# Fitting a nanobody to a YugN-like protein

How do you grip a surface where acidic side chains, hydrophobic groups and exposed strand backbone sit side by side? Burying the greasy parts is favorable, but polar groups that lose their water need new partners. That is the problem this site on a YugN-like family protein from Cohnella poses for a nanobody. All structures here are modeled, so every binding effect is a prediction, not a measurement.

Target: MLIENTGLNGTQVDLATLDESAEKVGFIRWQWEYTRATYDLKLTDAGTNSDYFLRFSTRAVEGRLENPDAILAIEAVYIGRATFPHGMEYESPVPQPILNTATLRLNELRQLLA

Starting nanobody: QVQLVEYGGGSVQAGGYLRLSCVASGSIFIAIRQGWYRQAPGKERELVASIFRRGRTKYADSVKGRFTISRDNAKNTVYLQMNSLKPEDTAVYYCAAKAVSPGGEKYWGQGTQVTVSS

Predicted starting complex, target first:
């Protein structure tokens, strides 16, 4: 599901600062293009015995992702049930404890980028 | 609110030097990039020098080897050392900062005049 009103959407930030802040919160960057990356935080729910990804997408607005000075824009924040190997599906409902944790982690990230 | 104020402008003869400073005040923000721009009468504003959060610098070709950008984070101040000044360096010099923010907000100073006479 798409998560709106996070205060993160449209944020522009250099790659080095975003990596540092996202790592402190527990995100891992995935990069398969020189101008796009996602940051993933895996959340495990005992109730459903399943993993969920809290993910935010980014796009380089200046430079390329080999350069720590590159400037990224956060485009979207979303959450879904993890699928092998690192996909998501949106048909399963996201458990409320997972949504609550995701909100706290997003707020932590927003504060670090403030 | 972030406020940028330039200091150190003035008049100097060709071959001389000036040092500009840009002091940031107001709300705390993370600067991705800080820099100096200039605008001569009848011309478009152009980048002169920039410094990134990690210290990498970039210069316009017209000023390489003559101008040096530097930063003192403890004083929230960015400097532009201008050596071997030429009449074509005459312009209003503006400091700017790009912040970590939604939309990539850019802050500008009001500018300081630099005049280089032959």
């Amino acid at each position: 599901m798409l998560i709106e009103n996070t205060g993160l959407n449209g944020t522009q930030v250099d790659l080095a600062t975003l990596d540092e802040s996202a790592e402190k919160v527990g995100f891992i960057r995935w990069q398969w293009e020189y101008t796009r990356a996602t940051y993933d935080l895996k959340l495990t729910d005992a109730g459903t015995n399943s993993d969920y990804f809290l993910r935010f997408s980014t796009r380089a607005v200046e430079g390329r992702l080999e350069n720590p000075d590159a400037i990224l824009a956060i485009e979207a924040v979303y959450i879904g049930r993890a699928t092998f190997p690192h996909g998501m599906e949106y048909e399963s409902p996201v458990p409320q404890p997972i949504l609550n944790t995701a909100t706290l982690r997003l707020n932590e990230l927003r504060q670090l980028l403030a | 609110q972030v406020q940028l104020v330039e200091y150190g402008g003035g008049s100097v003869q060709a071959g001389g030097y000036l040092r500009l400073s840009c002091v940031a005040s107001g709300s705390i923000f993370i600067a991705i990039r800080q820099g100096w721009y200039r605008q001569a009468p009848g011309k478009e504003r152009e980048l002169v020098a920039s410094i990134f959060r990690r210290g990498r610098t970039k210069y316009a070709d017209s000023v390489k080897g003559r101008f040096t950008i530097s930063r003192d984070n403890a004083k929230n101040t960015v400097y532009l050392q201008m050596n071997s000044l030429k009449p074509e360096d005459t312009a209003v010099y503006y400091c700017a900062a790009k912040a970590v923010s939604p939309g990539g907000e850019k802050y500008w100073g009001q500018g300081t005049q630099v005049t280089v006479s032959s």

Numbering runs sequentially along each chain, with no antibody scheme. Each design is made from, and compared with, the best so far, called the template. All changes are in the binder's loops, CDR1, CDR2 and CDR3.

## 1. Positions 52, 101 and 102

Introducing F to L at position 52, S to Q at position 101 and P to R at position 102 sharply lowers predicted affinity. In the template, F52 rests against target D69, S101 pairs its backbone with target Q12, and P102 grazes the target around G10. The variant has no reliable binding pose, and any of the changes could be responsible.

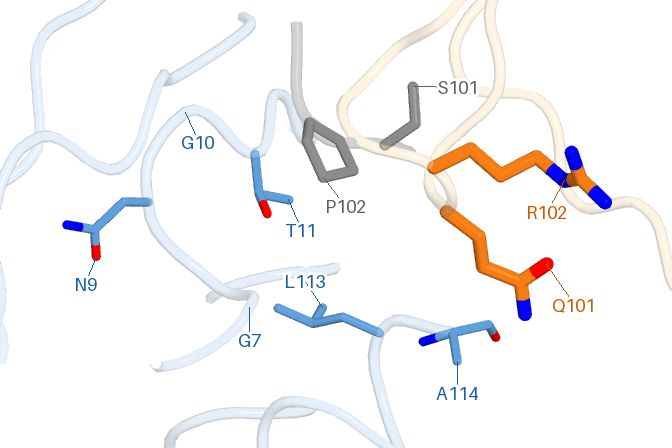
P to R at position 102 and S to Q at position 101 are overlaid on the template's pose near target G10, T11 and L113, with old side chains gray, new ones orange and target residues blue. Here and below, any dashes link polar atoms that lie close in one sampled model; some don't hold up in repeat predictions, and the text doesn't count them.

## 2. Position 30

Following I to Y at position 30, the complex shows weaker predicted binding. This CDR1 side chain trades contact with target L113 for contact with neighboring A114. A small alanine probably offers less hydrophobic surface than the leucine does.

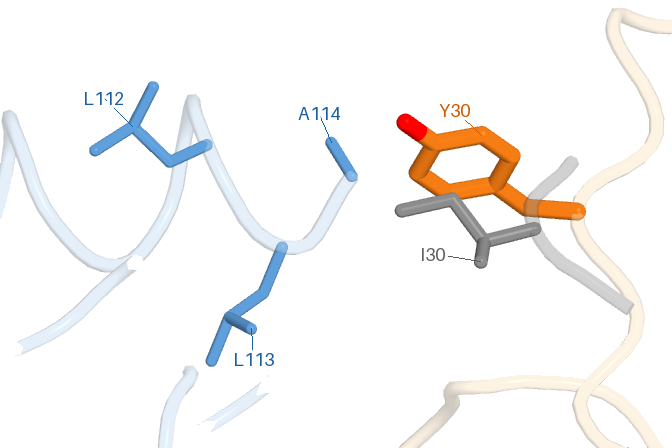
I to Y at position 30, beside target L112, L113 and A114.

## 3. Positions 54 and 101

For R to I at position 54 with S to D at position 101, expected affinity is badly compromised. The template's R54 lies against target A16 and P68, but the variant cannot be placed with confidence. Both changes make the binder more negative, which may suit this acidic site poorly.

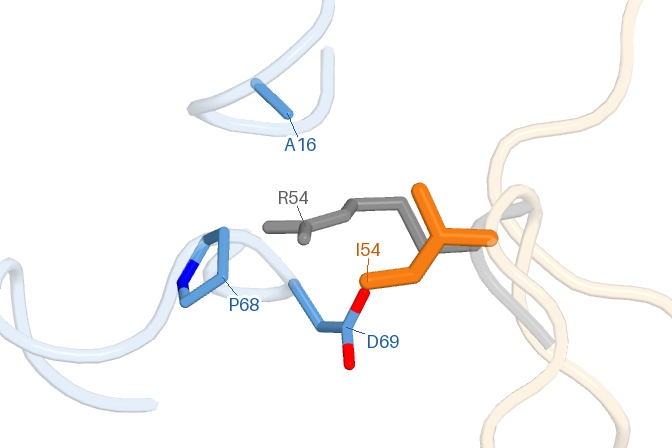
R to I at position 54, overlaid on the template's pose near target A16, P68 and D69.

## 4. Positions 32, 33 and 53

The variant with I to V at position 32, R to L at position 33 and R to Q at position 53 is predicted to bind far less strongly. In the template, I32 nestles against target V13, D14 and I71, R33 forms a salt bridge with target E62, and R53 hydrogen-bonds to target T17. No convincing pose remains. Leucine cannot make that salt bridge, though this is only one possible cause.

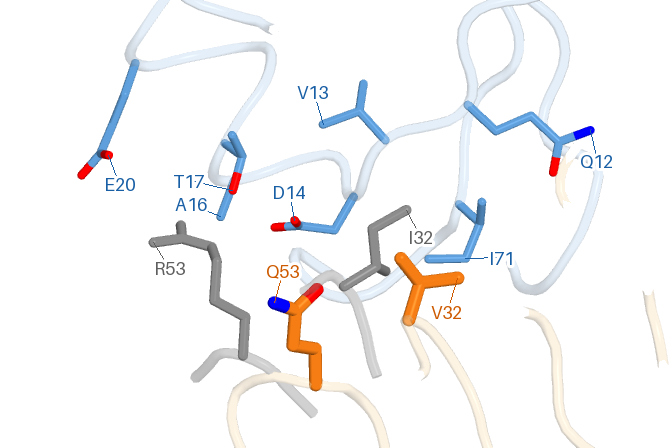
I to V at position 32 and R to Q at position 53, with target V13, D14, T17 and I71.

## 5. Positions 33, 53 and 104

Introducing R to L at position 33, R to Q at position 53 and G to S at position 104 greatly reduces computed affinity. The pose is again uncertain, even with binder I32 intact. Losing both arginines is the shared suspect, although G104, which skims target G10 and Q12, may matter too.

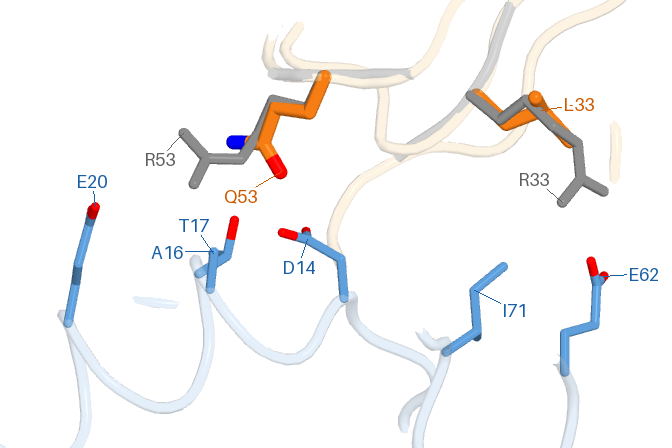
R to Q at position 53 and R to L at position 33, overlaid on the template's pose near target T17 and E62.

## 6. Position 103

Following G to I at position 103, modeled binding is severely impaired. The template's G103 makes a backbone hydrogen bond with target G10, while the variant finds no dependable fit. Glycine allows backbone angles that a branched residue resists, so isoleucine may distort CDR3.

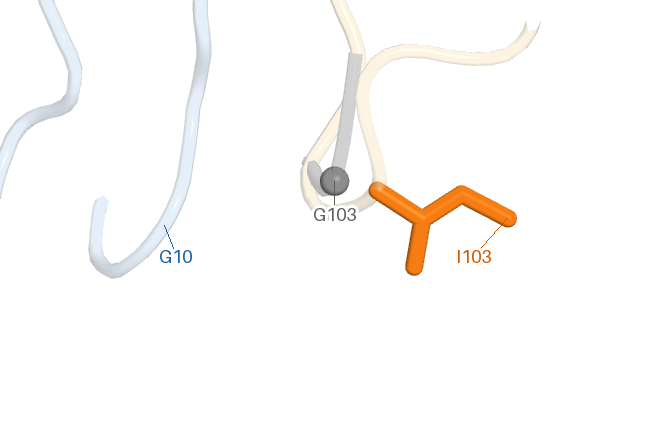
G to I at position 103, next to target G10.

## 7. Position 54

For R to N at position 54, predicted affinity is much lower. This change alone leaves the pose unresolved. Asparagine may be too short to replace arginine against target A16 and P68, and it brings no positive charge to the area around target D69.

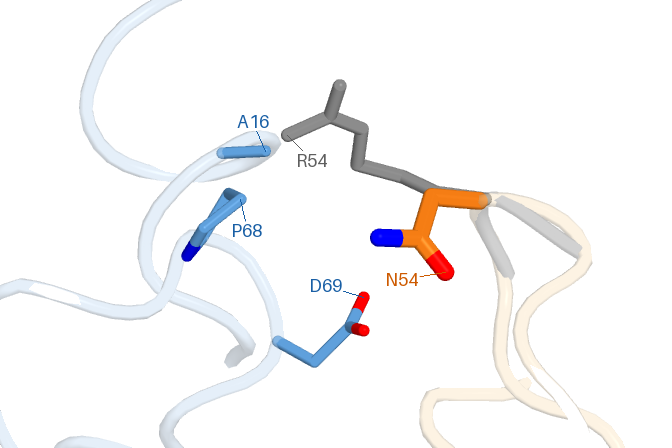
R to N at position 54, overlaid on the template's pose near target A16, P68 and D69.

## 8. Position 103

With G to L at position 103, the variant is expected to bind far more weakly. No trustworthy pose preserves the backbone bond to target G10. Leucine branches farther from the backbone than isoleucine, so the branch point alone seems not to be the trouble.

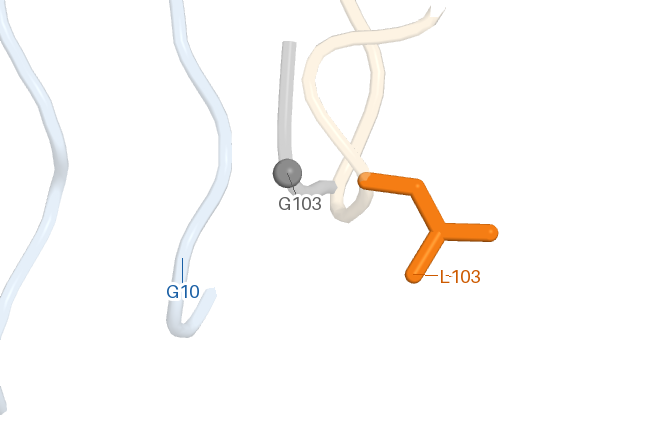
G to L at position 103, next to target G10.

## 9. Positions 30 and 54

Introducing I to V at position 30 and R to S at position 54 steeply decreases predicted affinity. The side chains that meet target L113, A16 and P68 both shrink, and the binder's placement becomes uncertain. This fits design 7, though valine's share is unknown.

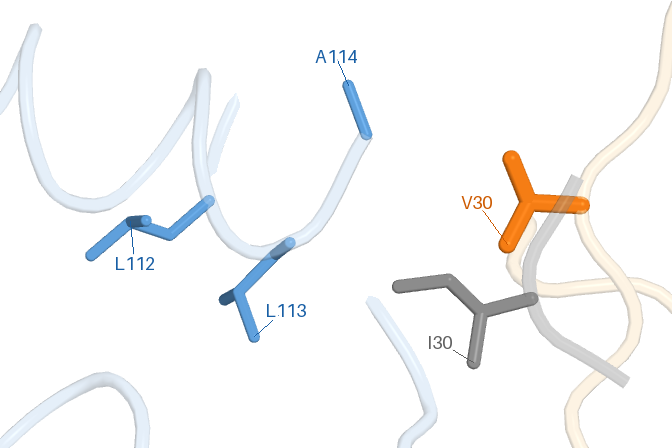
I to V at position 30, beside target L112, L113 and A114.

## 10. Positions 30 and 32

Following I to L at position 30 and I to E at position 32, computed binding is far weaker, with no clear pose. Leucine keeps position 30 hydrophobic. Glutamate is the likelier culprit, since it puts a negative charge where I32 meets the target's nonpolar V13 and I71 and acidic D14.

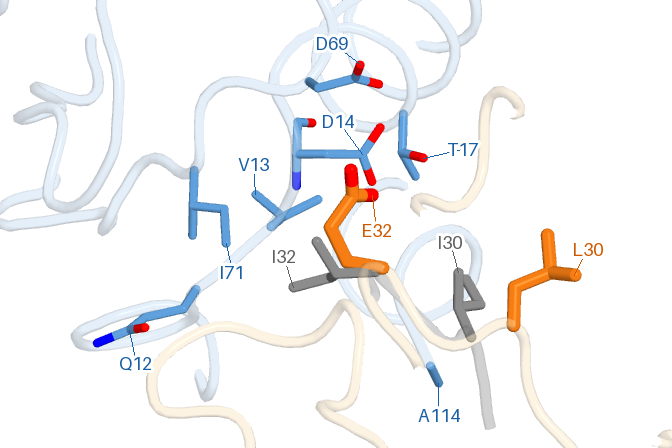
I to E at position 32 and I to L at position 30, overlaid on the template's pose near target V13, D14, I71 and A114.

## 11. Position 103

For G to S at position 103, expected affinity is heavily compromised. Even this small side chain leaves no credible pose. Three substitutions now agree, suggesting that pairing with target G10 needs glycine's flexibility or minimal size.

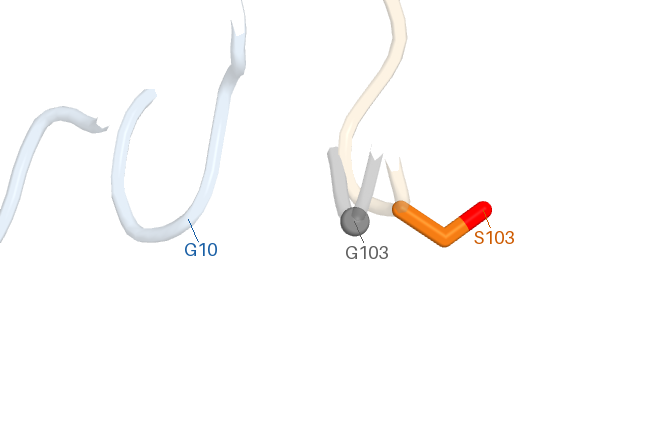
G to S at position 103, next to target G10.

## 12. Position 52

The variant with F to W at position 52 is predicted to bind more strongly than the template. Tryptophan rests against target D69 as phenylalanine does, while binder I32 loses contact with target D14. The contacts do not explain the gain, though the larger ring may cover more surface. This design becomes the template.

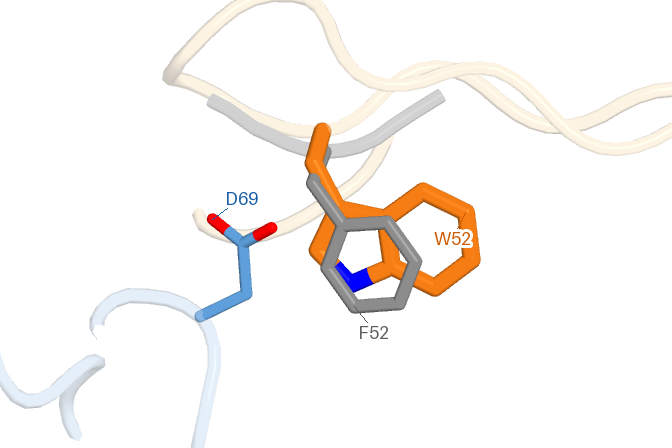
F to W at position 52, beside target D69.

## 13. Positions 100 and 102

Introducing V to I at position 100 and P to I at position 102 increases predicted affinity. I100 keeps valine's contacts with target V13 and L113 and also reaches T17. I102 settles against target G10, which proline only brushes, and binder I32 regains target D14. Fuller packing from either change or both plausibly helps, and both carry forward.

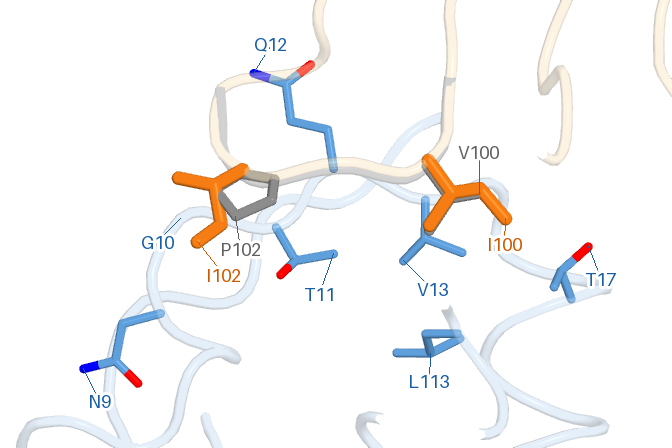
V to I at position 100 and P to I at position 102, with target G10, V13, T17 and L113.

## 14. Positions 33 and 105

Following R to K at position 33 and E to K at position 105, the complex shows improved modeled binding. K33 preserves the salt bridge to target E62, and neither residue at 105 contacts the target consistently. A more positive binder may suit the acidic site, but the two effects cannot be separated. Both lysines join the template.

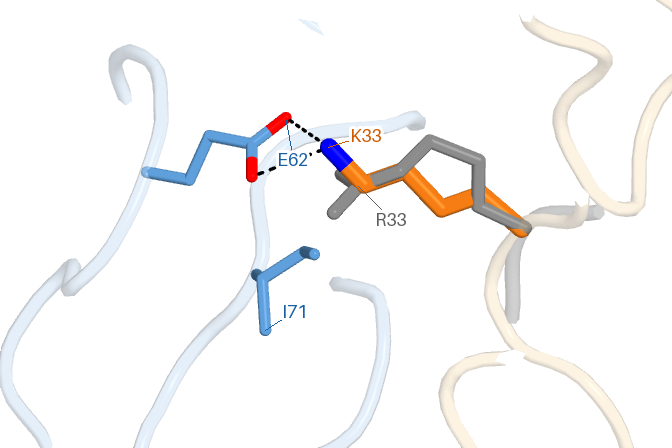
R to K at position 33, with target E62 and I71.

## 15. Positions 34 and 52

For Q to E at position 34 with W to S at position 52, predicted affinity is reduced. S52 still touches target D69 and even adds a hydrogen bond to it, while position 34 makes no lasting contact either way. Losing the ring, adding negative charge, or both may outweigh that bond. The template stays.

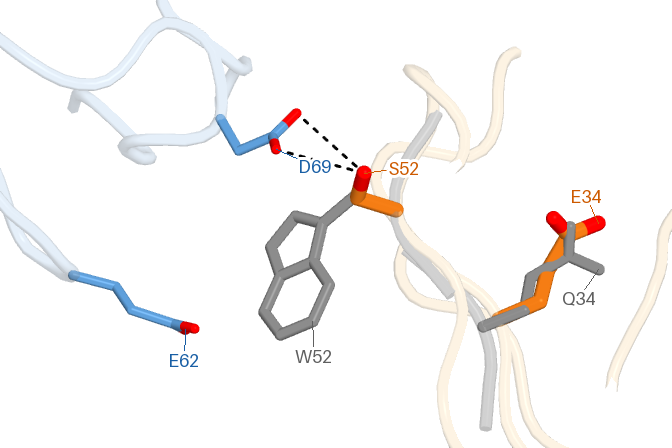
W to S at position 52 and Q to E at position 34, with target E62 and D69.

## 16. Positions 29, 34 and 99

With F to Q at position 29, Q to N at position 34 and A to M at position 99, the variant is expected to bind more strongly. Q29 newly grazes target L113 and A114, N34 has no stable contact, and M99 only brushes target Q12, as alanine does. Elsewhere, binder W52 gains a hydrogen bond to target E62, and I100 loses target T17. The direct contacts explain little, so the loops may be shifting subtly. All three changes are kept.

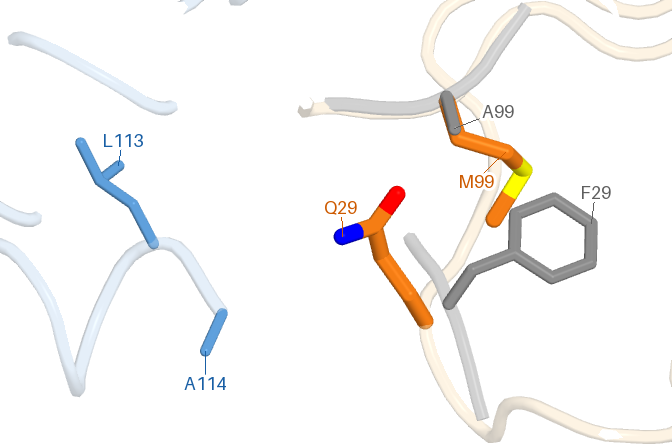
F to Q at position 29 and A to M at position 99, with target L113 and A114.

## 17. Positions 32 and 104

Introducing I to T at position 32 and G to Q at position 104 drastically lowers computed affinity, leaving no reliable pose. Threonine is smaller and more polar than the isoleucine facing target V13 and I71, while glutamine may strain the loop near target Q12. Either could be the cause, and neither is kept.

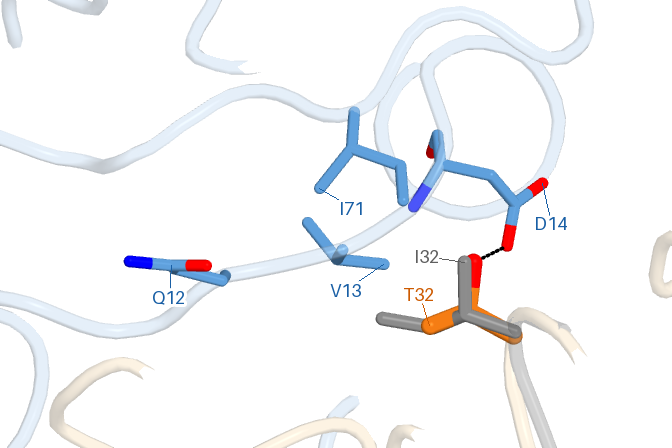
I to T at position 32, with target Q12, V13, D14 and I71.

## What this target wants

Design 16 is the best overall, with a confidently modeled interface and far better predicted binding than the start. It accumulates Q29, K33, N34, W52, M99, I100, I102 and K105.

Final nanobody: QVQLVEYGGGSVQAGGYLRLSCVASGSIQIAIKNGWYRQAPGKERELVASIWRRGRTKYADSVKGRFTISRDNAKNTVYLQMNSLKPEDTAVYYCAAKMISIGGKKYWGQGTQVTVSS

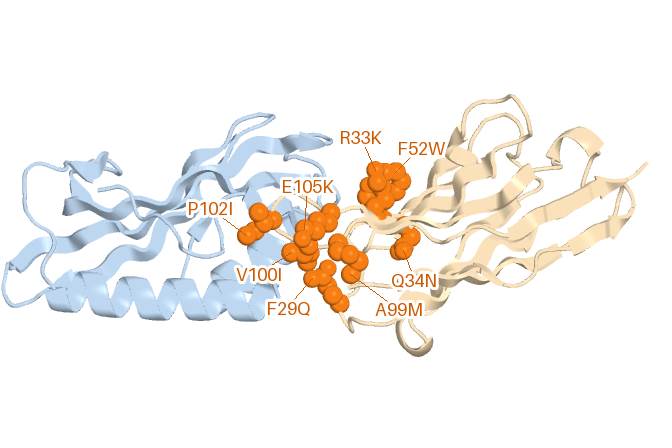
The final complex, with the target pale blue, the binder pale orange and side chains that differ from the start as orange spheres.

The predictions favor a hydrophobic center, with binder I32 against target V13, D14 and I71, and binder I100 against target V13 and L113. Alongside it, CDR3 follows a target strand: S101 and G103 pair with the backbones of target Q12 and G10, I102 covers target G10, and K98 hydrogen-bonds to target Q12.

Around that center, they favor long, positive side chains and a large aromatic ring. Binder K33 and R56 form salt bridges with target E62 and D69, R53 hydrogen-bonds to target T17, and R54 leans on target P68. W52 lies against target D69 and hydrogen-bonds to E62.

The clearest evidence comes from single changes, which favor tryptophan over phenylalanine at 52, arginine over asparagine at 54, isoleucine over tyrosine at 30, and glycine over everything tried at 103. Less directly, the combined changes argue against polar residues at 32, stripping away positive charges, or adding acidic groups.